The target is phosphopantetheine adenylyltransferase from Planctomycetota.

Target sequence: MTLNSSHTDAGGLSHSIAVYTGSFDPVTLGHLHIIERASKLFDTLVVGIGINADKKSLFNPEERIELVQTISNHLPNVRVQTFDGLAVDFVRSLGAGVMVRGIRPLTDIAGEFTMMMANRQLDADIETVFLMADERFAHVSSSLLKQIAALSENDDHLAKFVPRPIIPSLRAKLAAPSV

Starting minibinder sequence: SPARARAAAMTIRLPRVPDSMSPKETARAFAGFFRLWEEYYRVVLEDPELSEANRAEVRENLRKTREVREAYDREAQ

Structure prediction before any mutation:
Amino acid sequence: MTLNSSHTDAGGLSHSIAVYTGSFDPVTLGHLHIIERASKLFDTLVVGIGINADKKSLFNPEERIELVQTISNHLPNVRVQTFDGLAVDFVRSLGAGVMVRGIRPLTDIAGEFTMMMANRQLDADIETVFLMADERFAHVSSSLLKQIAALSENDDHLAKFVPRPIIPSLRAKLAAPSV
Amino acid sequence: SPARARAAAMTIRLPRVPDSMSPKETARAFAGFFRLWEEYYRVVLEDPELSEANRAEVRENLRKTREVREAYDREAQ
Repeated sequence: MTLNSSHTDAGGLSHSIAVYTGSFDPVTLGHLHIIERASKLFDTLVVGIGINADKKSLFNPEERIELVQTISNHLPNVRVQTFDGLAVDFVRSLGAGVMVRGIRPLTDIAGEFTMMMANRQLDADIETVFLMADERFAHVSSSLLKQIAALSENDDHLAKFVPRPIIPSLRAKLAAPSV
Repeated sequence: SPARARAAAMTIRLPRVPDSMSPKETARAFAGFFRLWEEYYRVVLEDPELSEANRAEVRENLRKTREVREAYDREAQ
């Protein structure tokens, strides 16, 4: 019985290149934890910042790139760029064979599997890898970050949710008039 | 906790199903995928700090996942 243990890709895509997509508005400790883990598993990790023209964002795309670059600059194999359109098309355009998803204990994999496999049939050459998010870094909204910033000048309170290097930018953005 | 650290270290891949794969090989791959998820949920349930509400939800996820895996095991025979 011959077993193929190679990471050699089908369709010319490299399975040593992984892509982790999201809004990163802003990047959080949960995002950073996944970025750090993925950077150890693959030769190259591209952090893809999705652009959605019909949604309000706290940070513009250039600001989001800078924030992610700042907190990931100690990881030499991490690249950051924006994309529009479908995440799978972005992954393919990079020649990457892997898409990374962060997951949590409350994820109902049995309930989601059929849709995942239906979507996989649209791009069978791209592998999905699940990395388990630490429950402590649960989803944090910009509304929650705004509340914390308004109630406390103590950066330790924000640092429970976001990397410390971005806190000055976050406070400046949250203090700016809404226009 | 040690259980939370072990759960956070797990990596699971969505199965590949190339056109050449037989239905039995496909069912075997899917059963393997769900075995990894069952192990993940069991490790999570070892965490004493997991809230009772979240514990109940993870137990239900484990139950549903086991049922699906058993169905694929039967198909793979």

All structures and binding outcomes described here are computational predictions, not measurements.

## Design 1: I12->L

The I12->L variant scores far below the starting design, which remains the baseline, the best design so far. In the binder's loop, I12 forms a backbone hydrogen bond with target F130 and rests against F130 and M132. Leucine keeps no stable contact, and binder A8 also loses its bond to target R37. Both side chains are hydrophobic, so shape may matter: a β-branched residue such as isoleucine favors the extended backbone needed to pair with a strand.

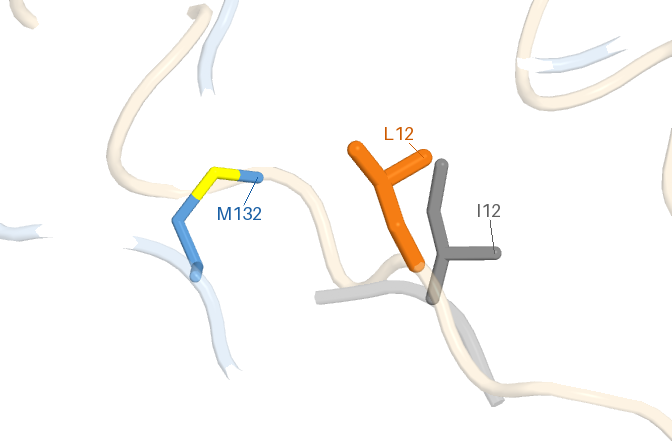
I12->L near target M132, with the old binder overlaid on the new pose, the old side chain in gray, the new in orange and the target in blue. These views use one predicted model apiece and draw its polar contacts as dashes; the discussion ignores those that don't recur across predictions.

## Design 2: Y41->R + N61->R

Together, Y41->R + N61->R score far below the baseline. On binder helix 2, Y41 hydrogen-bonds to the backbone of target T107 and I109 and leans on I109, whereas R41 bonds to P105 and T107. On helix 3, N61 bonds to the backbone of target L106 and T107 and touches D108, whereas R61 engages only L106. Long, charged side chains may fit this target loop poorly, although the two effects cannot be separated.

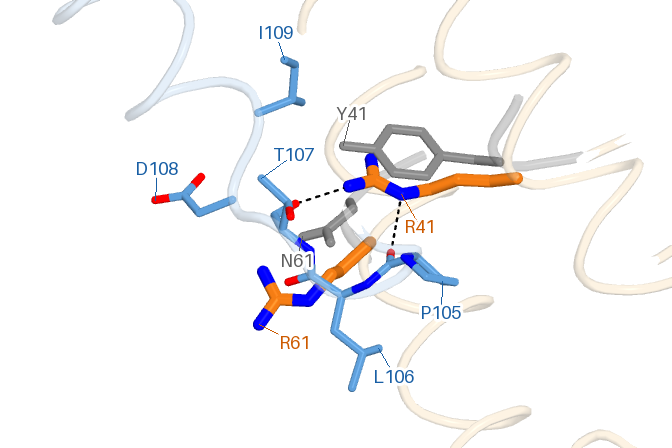
Y41->R + N61->R beside target residues P105 to I109.

## Design 3: T11->I

With T11->I, the design scores above the baseline, and the substitution is carried forward. This binder loop position gives up a hydrogen bond to target R37, keeps its contact with L131 and gains one with L41. A nonpolar side chain spanning two target leucines appears to be worth more than the polar bond.

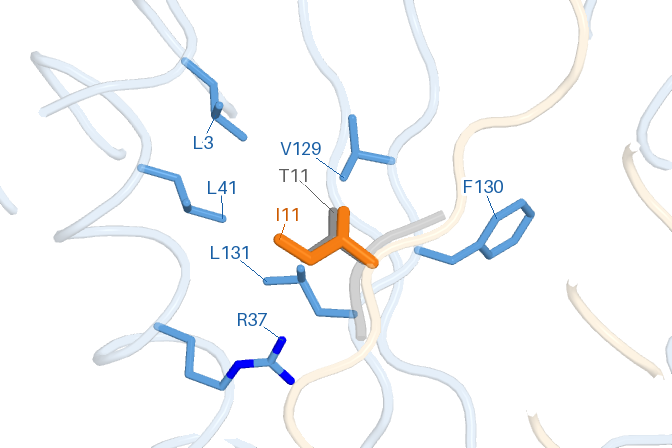
T11->I among target R37, L41, V129 and L131.

## Design 4: A8->L + W37->F

The pair A8->L + W37->F scores above the baseline, and both substitutions are kept. On binder helix 1, L8 retains the backbone bond to target R37 and adds contacts with H33, A133 and D134. On helix 2, F37 touches target I103 and I109, as tryptophan does, and also reaches F130 and M132. Leucine may cover more surface and the smaller ring may sit better in this hydrophobic patch, but neither is tested alone.

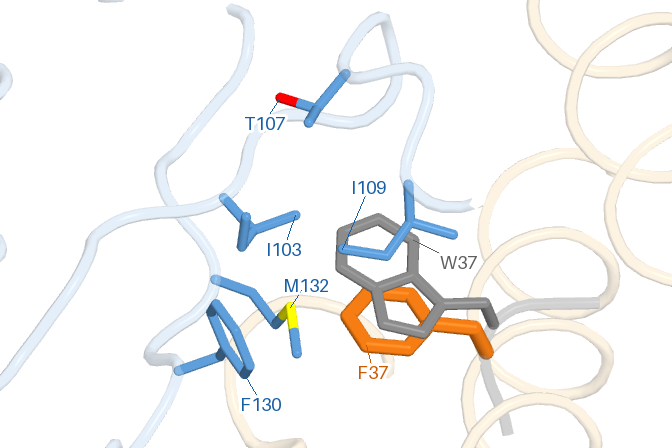
W37->F with target I103, I109, F130 and M132.

## Design 5: F30->Y

F30->Y scores about level with the baseline and is not adopted. Either ring at this helix 2 position lies against target F113 and M117, and the added hydroxyl finds no hydrogen-bond partner on the target.

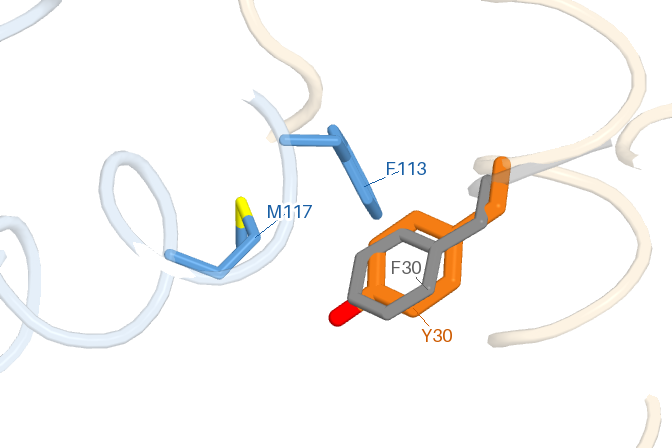
F30->Y next to target F113 and M117.

## Design 6: F30->Y + L36->E + E39->D

Combining F30->Y + L36->E + E39->D gives a design that scores above the baseline and replaces it. All three lie on binder helix 2. Y30 keeps target F113 but loses M117, while positions 36 and 39 make no lasting target contact before or after. Elsewhere, binder A9 gains a backbone bond to target R37, and binder R16 and T65 meet target I126 and I109, respectively. Because F30->Y alone is neutral, the acidic substitutions probably contribute, but the direct contacts do not explain how.

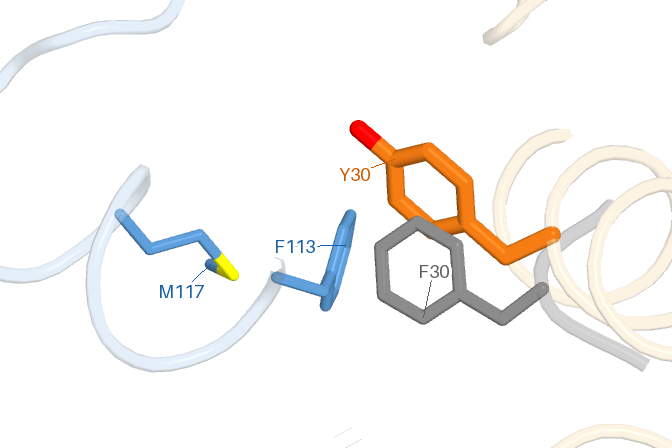
F30->Y with target F113 and M117.

## Design 7: I11->K + Y30->L + V58->R

The variant carrying I11->K + Y30->L + V58->R scores far below the baseline. It cannot be placed reliably on the target, so its contacts are unknown. In the baseline, binder I11 touches target L41 and L131, binder Y30 touches target F113, and V58 on helix 3 touches target P105. Putting charges at two nonpolar contacts and removing a ring from the third could each be costly.

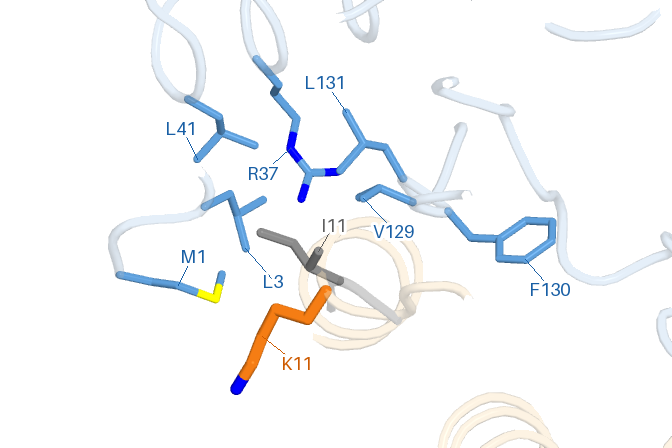
I11->K near target R37, L41 and L131, with the variant overlaid on the earlier design's pose.

## Design 8: R16->Y + E57->Q

R16->Y + E57->Q scores below the baseline. In the binder loop, R16 forms a salt bridge with target D9 and lies along I126 and E127, while tyrosine only grazes target R120 and A124. On helix 3, Q57 preserves the glutamate's contact with target L106. The lost salt bridge is the more visible explanation, though it is not isolated.

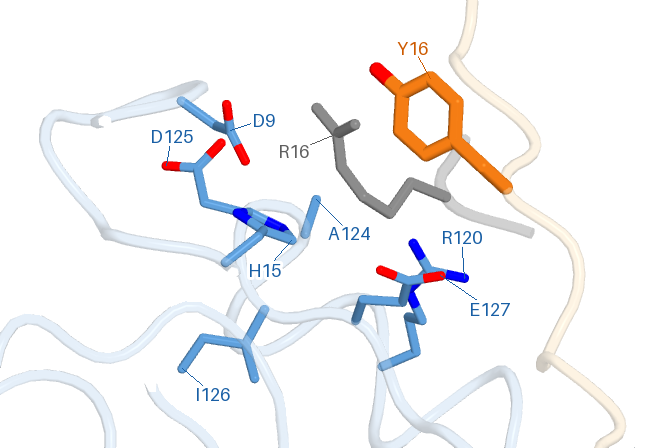
R16->Y with target D9, R120, A124, I126 and E127.

## Design 9: Y41->Q

After Y41->Q, the design scores on a par with the baseline, so tyrosine stays. Glutamine hydrogen-bonds to the backbone of target P105 instead of T107 and I109, and the ring's contact with I109 is gone. The ring thus seems dispensable. The drop in design 2 may instead reflect arginine's charge or length here, the substitution at binder position 61, or both.

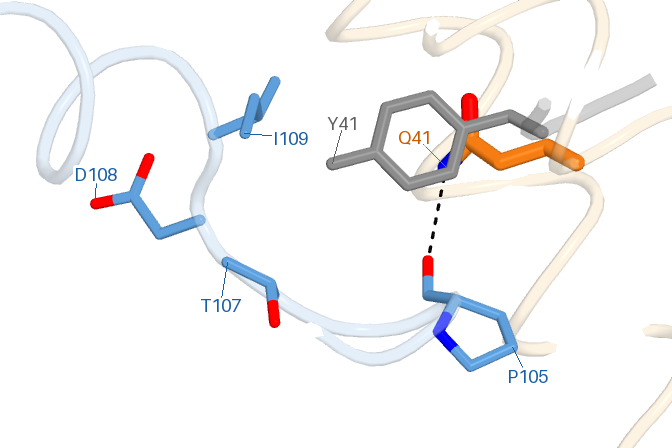
Y41->Q beside target P105, T107 and I109.

## Design 10: K64->L

On its own, K64->L scores below the baseline. K64 on binder helix 3 forms a salt bridge with target D108, whereas leucine only brushes D108 and A110. Neighboring binder T65 also loses target I109. A nonpolar side chain cannot complement the aspartate, which suggests that the charge pair supports predicted binding.

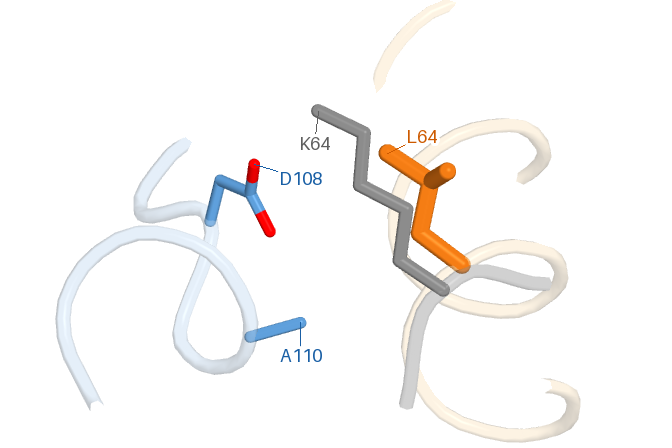
K64->L near target D108 and A110.

## Design 11: R16->K

The R16->K variant scores much like the baseline, which is retained. Lysine preserves the salt bridge with target D9 and the contacts with I126 and E127, and it adds a hydrogen bond to H15 and contact with D125. These extras bring no clear gain, so the shared positive charge appears to be the useful feature.

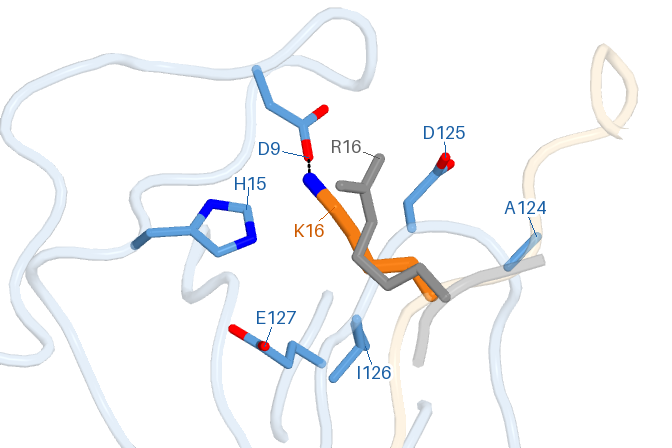
R16->K among target D9, H15, D125, I126 and E127.

## Design 12: M10->S + Y30->F

With M10->S + Y30->F, the design scores below the baseline. Binder loop residue M10 rests on target M132 and bonds through its backbone to R37, while the short, polar serine makes only glancing contacts. Binder F30 touches target F113 and M117. Since phenylalanine and tyrosine are equivalent in design 5, losing methionine is the likelier cause.

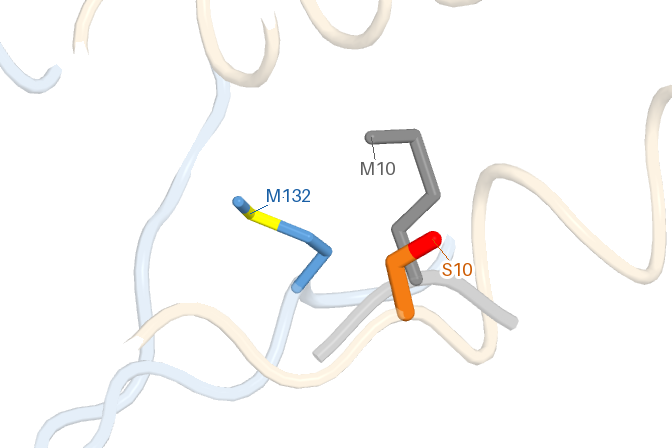
M10->S beside target M132.

## Design 13: A7->E + A9->V + R16->S

The combination A7->E + A9->V + R16->S scores far below the baseline. On binder helix 1, position 7 loses a marginal contact with target M132, and position 9 loses its backbone bond to target R37. In the loop, S16 gives up target D9, I126 and E127 for a faint contact with R120. Weakening the hold at both ends of the binder loop may explain the size of the drop, but no single substitution can be blamed.

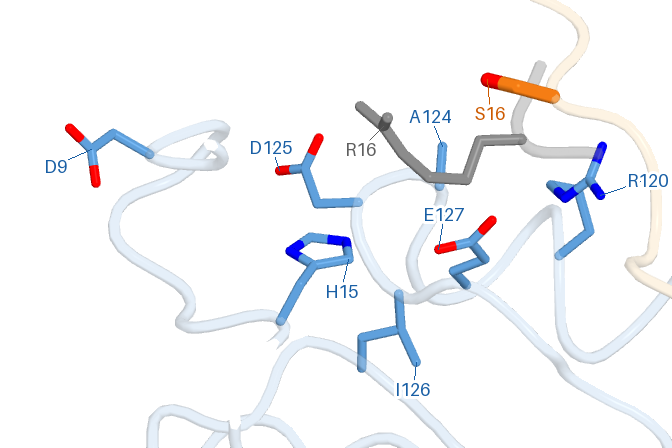
R16->S with target D9, R120, I126 and E127.

## Design 14: I11->V + Y30->F

I11->V + Y30->F scores roughly even with the baseline and is not carried forward. Binder V11 keeps target L131 but no longer reaches L41, and either ring at position 30 meets target F113. Valine resembles threonine in shape, so the gain in design 3 may owe more to nonpolar character than to reach.

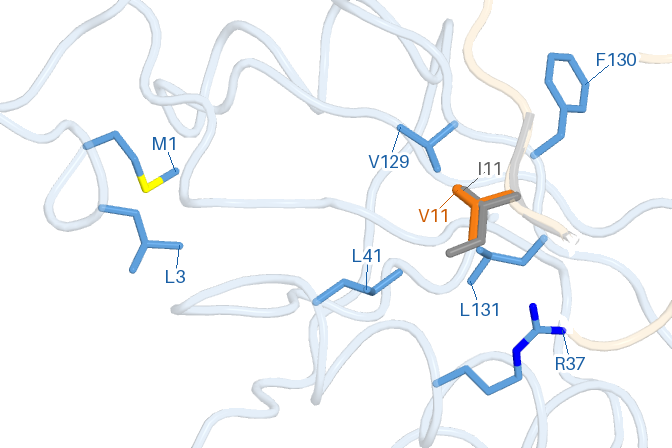
I11->V near target R37, L41 and L131.

## Design 15: F33->Y

The single substitution F33->Y scores below the baseline. On binder helix 2, F33 sits against target I109 and F130, while tyrosine keeps F130 and trades I109 for F113. Binder F37 also loses target M132. The hydroxyl may be poorly accommodated in this hydrophobic patch, shifting the surrounding packing.

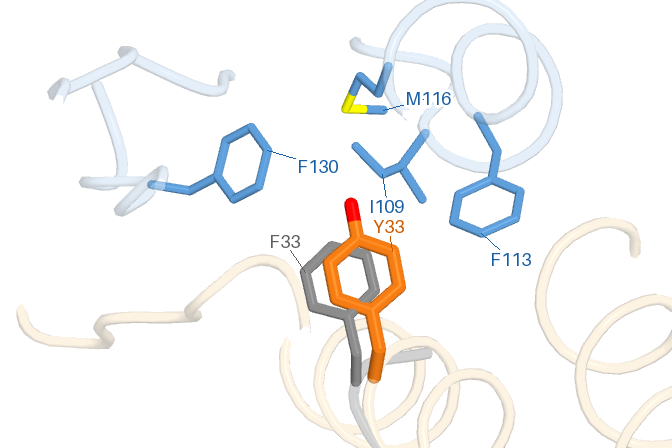
F33->Y among target I109, F113, M116 and F130.

## Design 16: I12->M + Y30->V + N54->L

Introducing I12->M + Y30->V + N54->L yields a design that scores below the baseline. Binder M12 keeps the backbone bond to target F130 and touches F130 and M132, and binder V30 still meets target F113. On helix 3, L54 adds target E135 to the existing L106 contact. These contacts do not explain the decline, although binder M10 loses target M132 and binder R16 loses target I126 and E127.

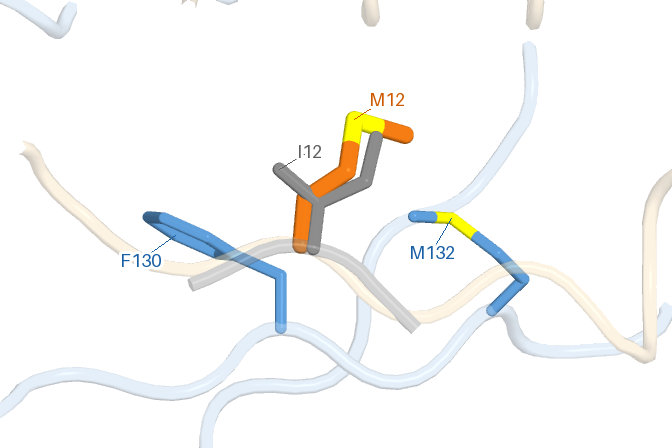
I12->M with target F130 and M132.

## Design 17: R4->W + A9->P + I12->R

The R4->W + A9->P + I12->R variant scores below the baseline. On binder helix 1, W4 removes a positive charge near target R136 and meets P105 and E135. However, binder P9 and L8 lose their backbone bonds to target R37, and binder R12 keeps its bond to target F130 but loses M132. Proline may distort the helix end, and arginine may suit the nonpolar site poorly; their individual effects are unresolved.

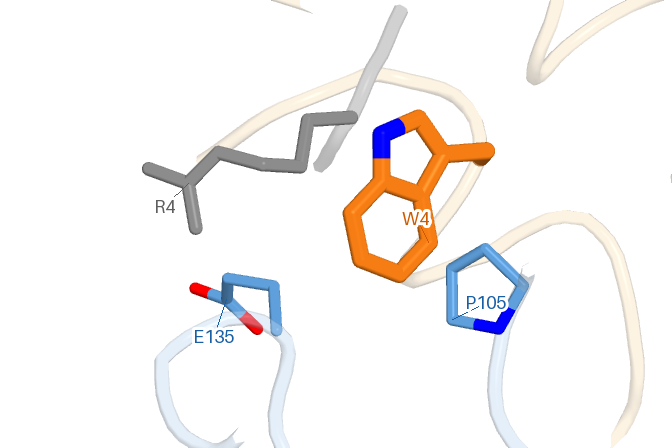
R4->W near target P105 and E135, with the old binder overlaid on the new pose.

## Resulting binder

The best overall is design 6, which carries A8->L + T11->I + F30->Y + L36->E + W37->F + E39->D. It scores far above the starting design, and its interface is predicted with confidence.

Final sequence: SPARARALAMIIRLPRVPDSMSPKETARAYAGFFREFEDYYRVVLEDPELSEANRAEVRENLRKTREVREAYDREAQ

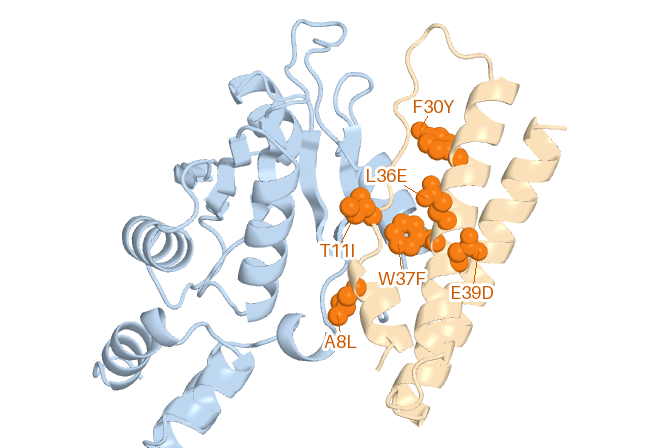
The final complex, with the target in pale blue, the binder in pale orange and side chains that differ from the start as orange spheres.

## What the predictions favor

The predictions favor a binder loop that pairs with the target strand, through backbone bonds from binder I12 and L14 to target F130 and T128. Along this loop they prefer methionine at 10, a nonpolar isoleucine or valine at 11, isoleucine at 12, and arginine or lysine at 16 to meet target D9. Just before the loop, the backbone of binder positions 8 to 10 holds target R37.

On binder helix 2, phenylalanines at 33, 34 and 37 cover the hydrophobic patch of target I103, I109, F113, F130 and M132, though F34 is never varied and F37 is supported only jointly with binder L8. Position 30 accepts phenylalanine or tyrosine, and position 41 tyrosine or glutamine. Any benefit from binder E36 and D39 appears indirect. On helix 3, the favored arrangement has N61 bonding to the target loop backbone and a positive charge at 64 facing target D108.

The clearest choices to avoid are leucine at binder position 12 or 64 and tyrosine at 33, each of which weakens predicted binding alone. Combined substitutions also argue, less directly, against serine at 10, charges at 11 and 58, an uncharged residue at 16, and paired arginines at 41 and 61.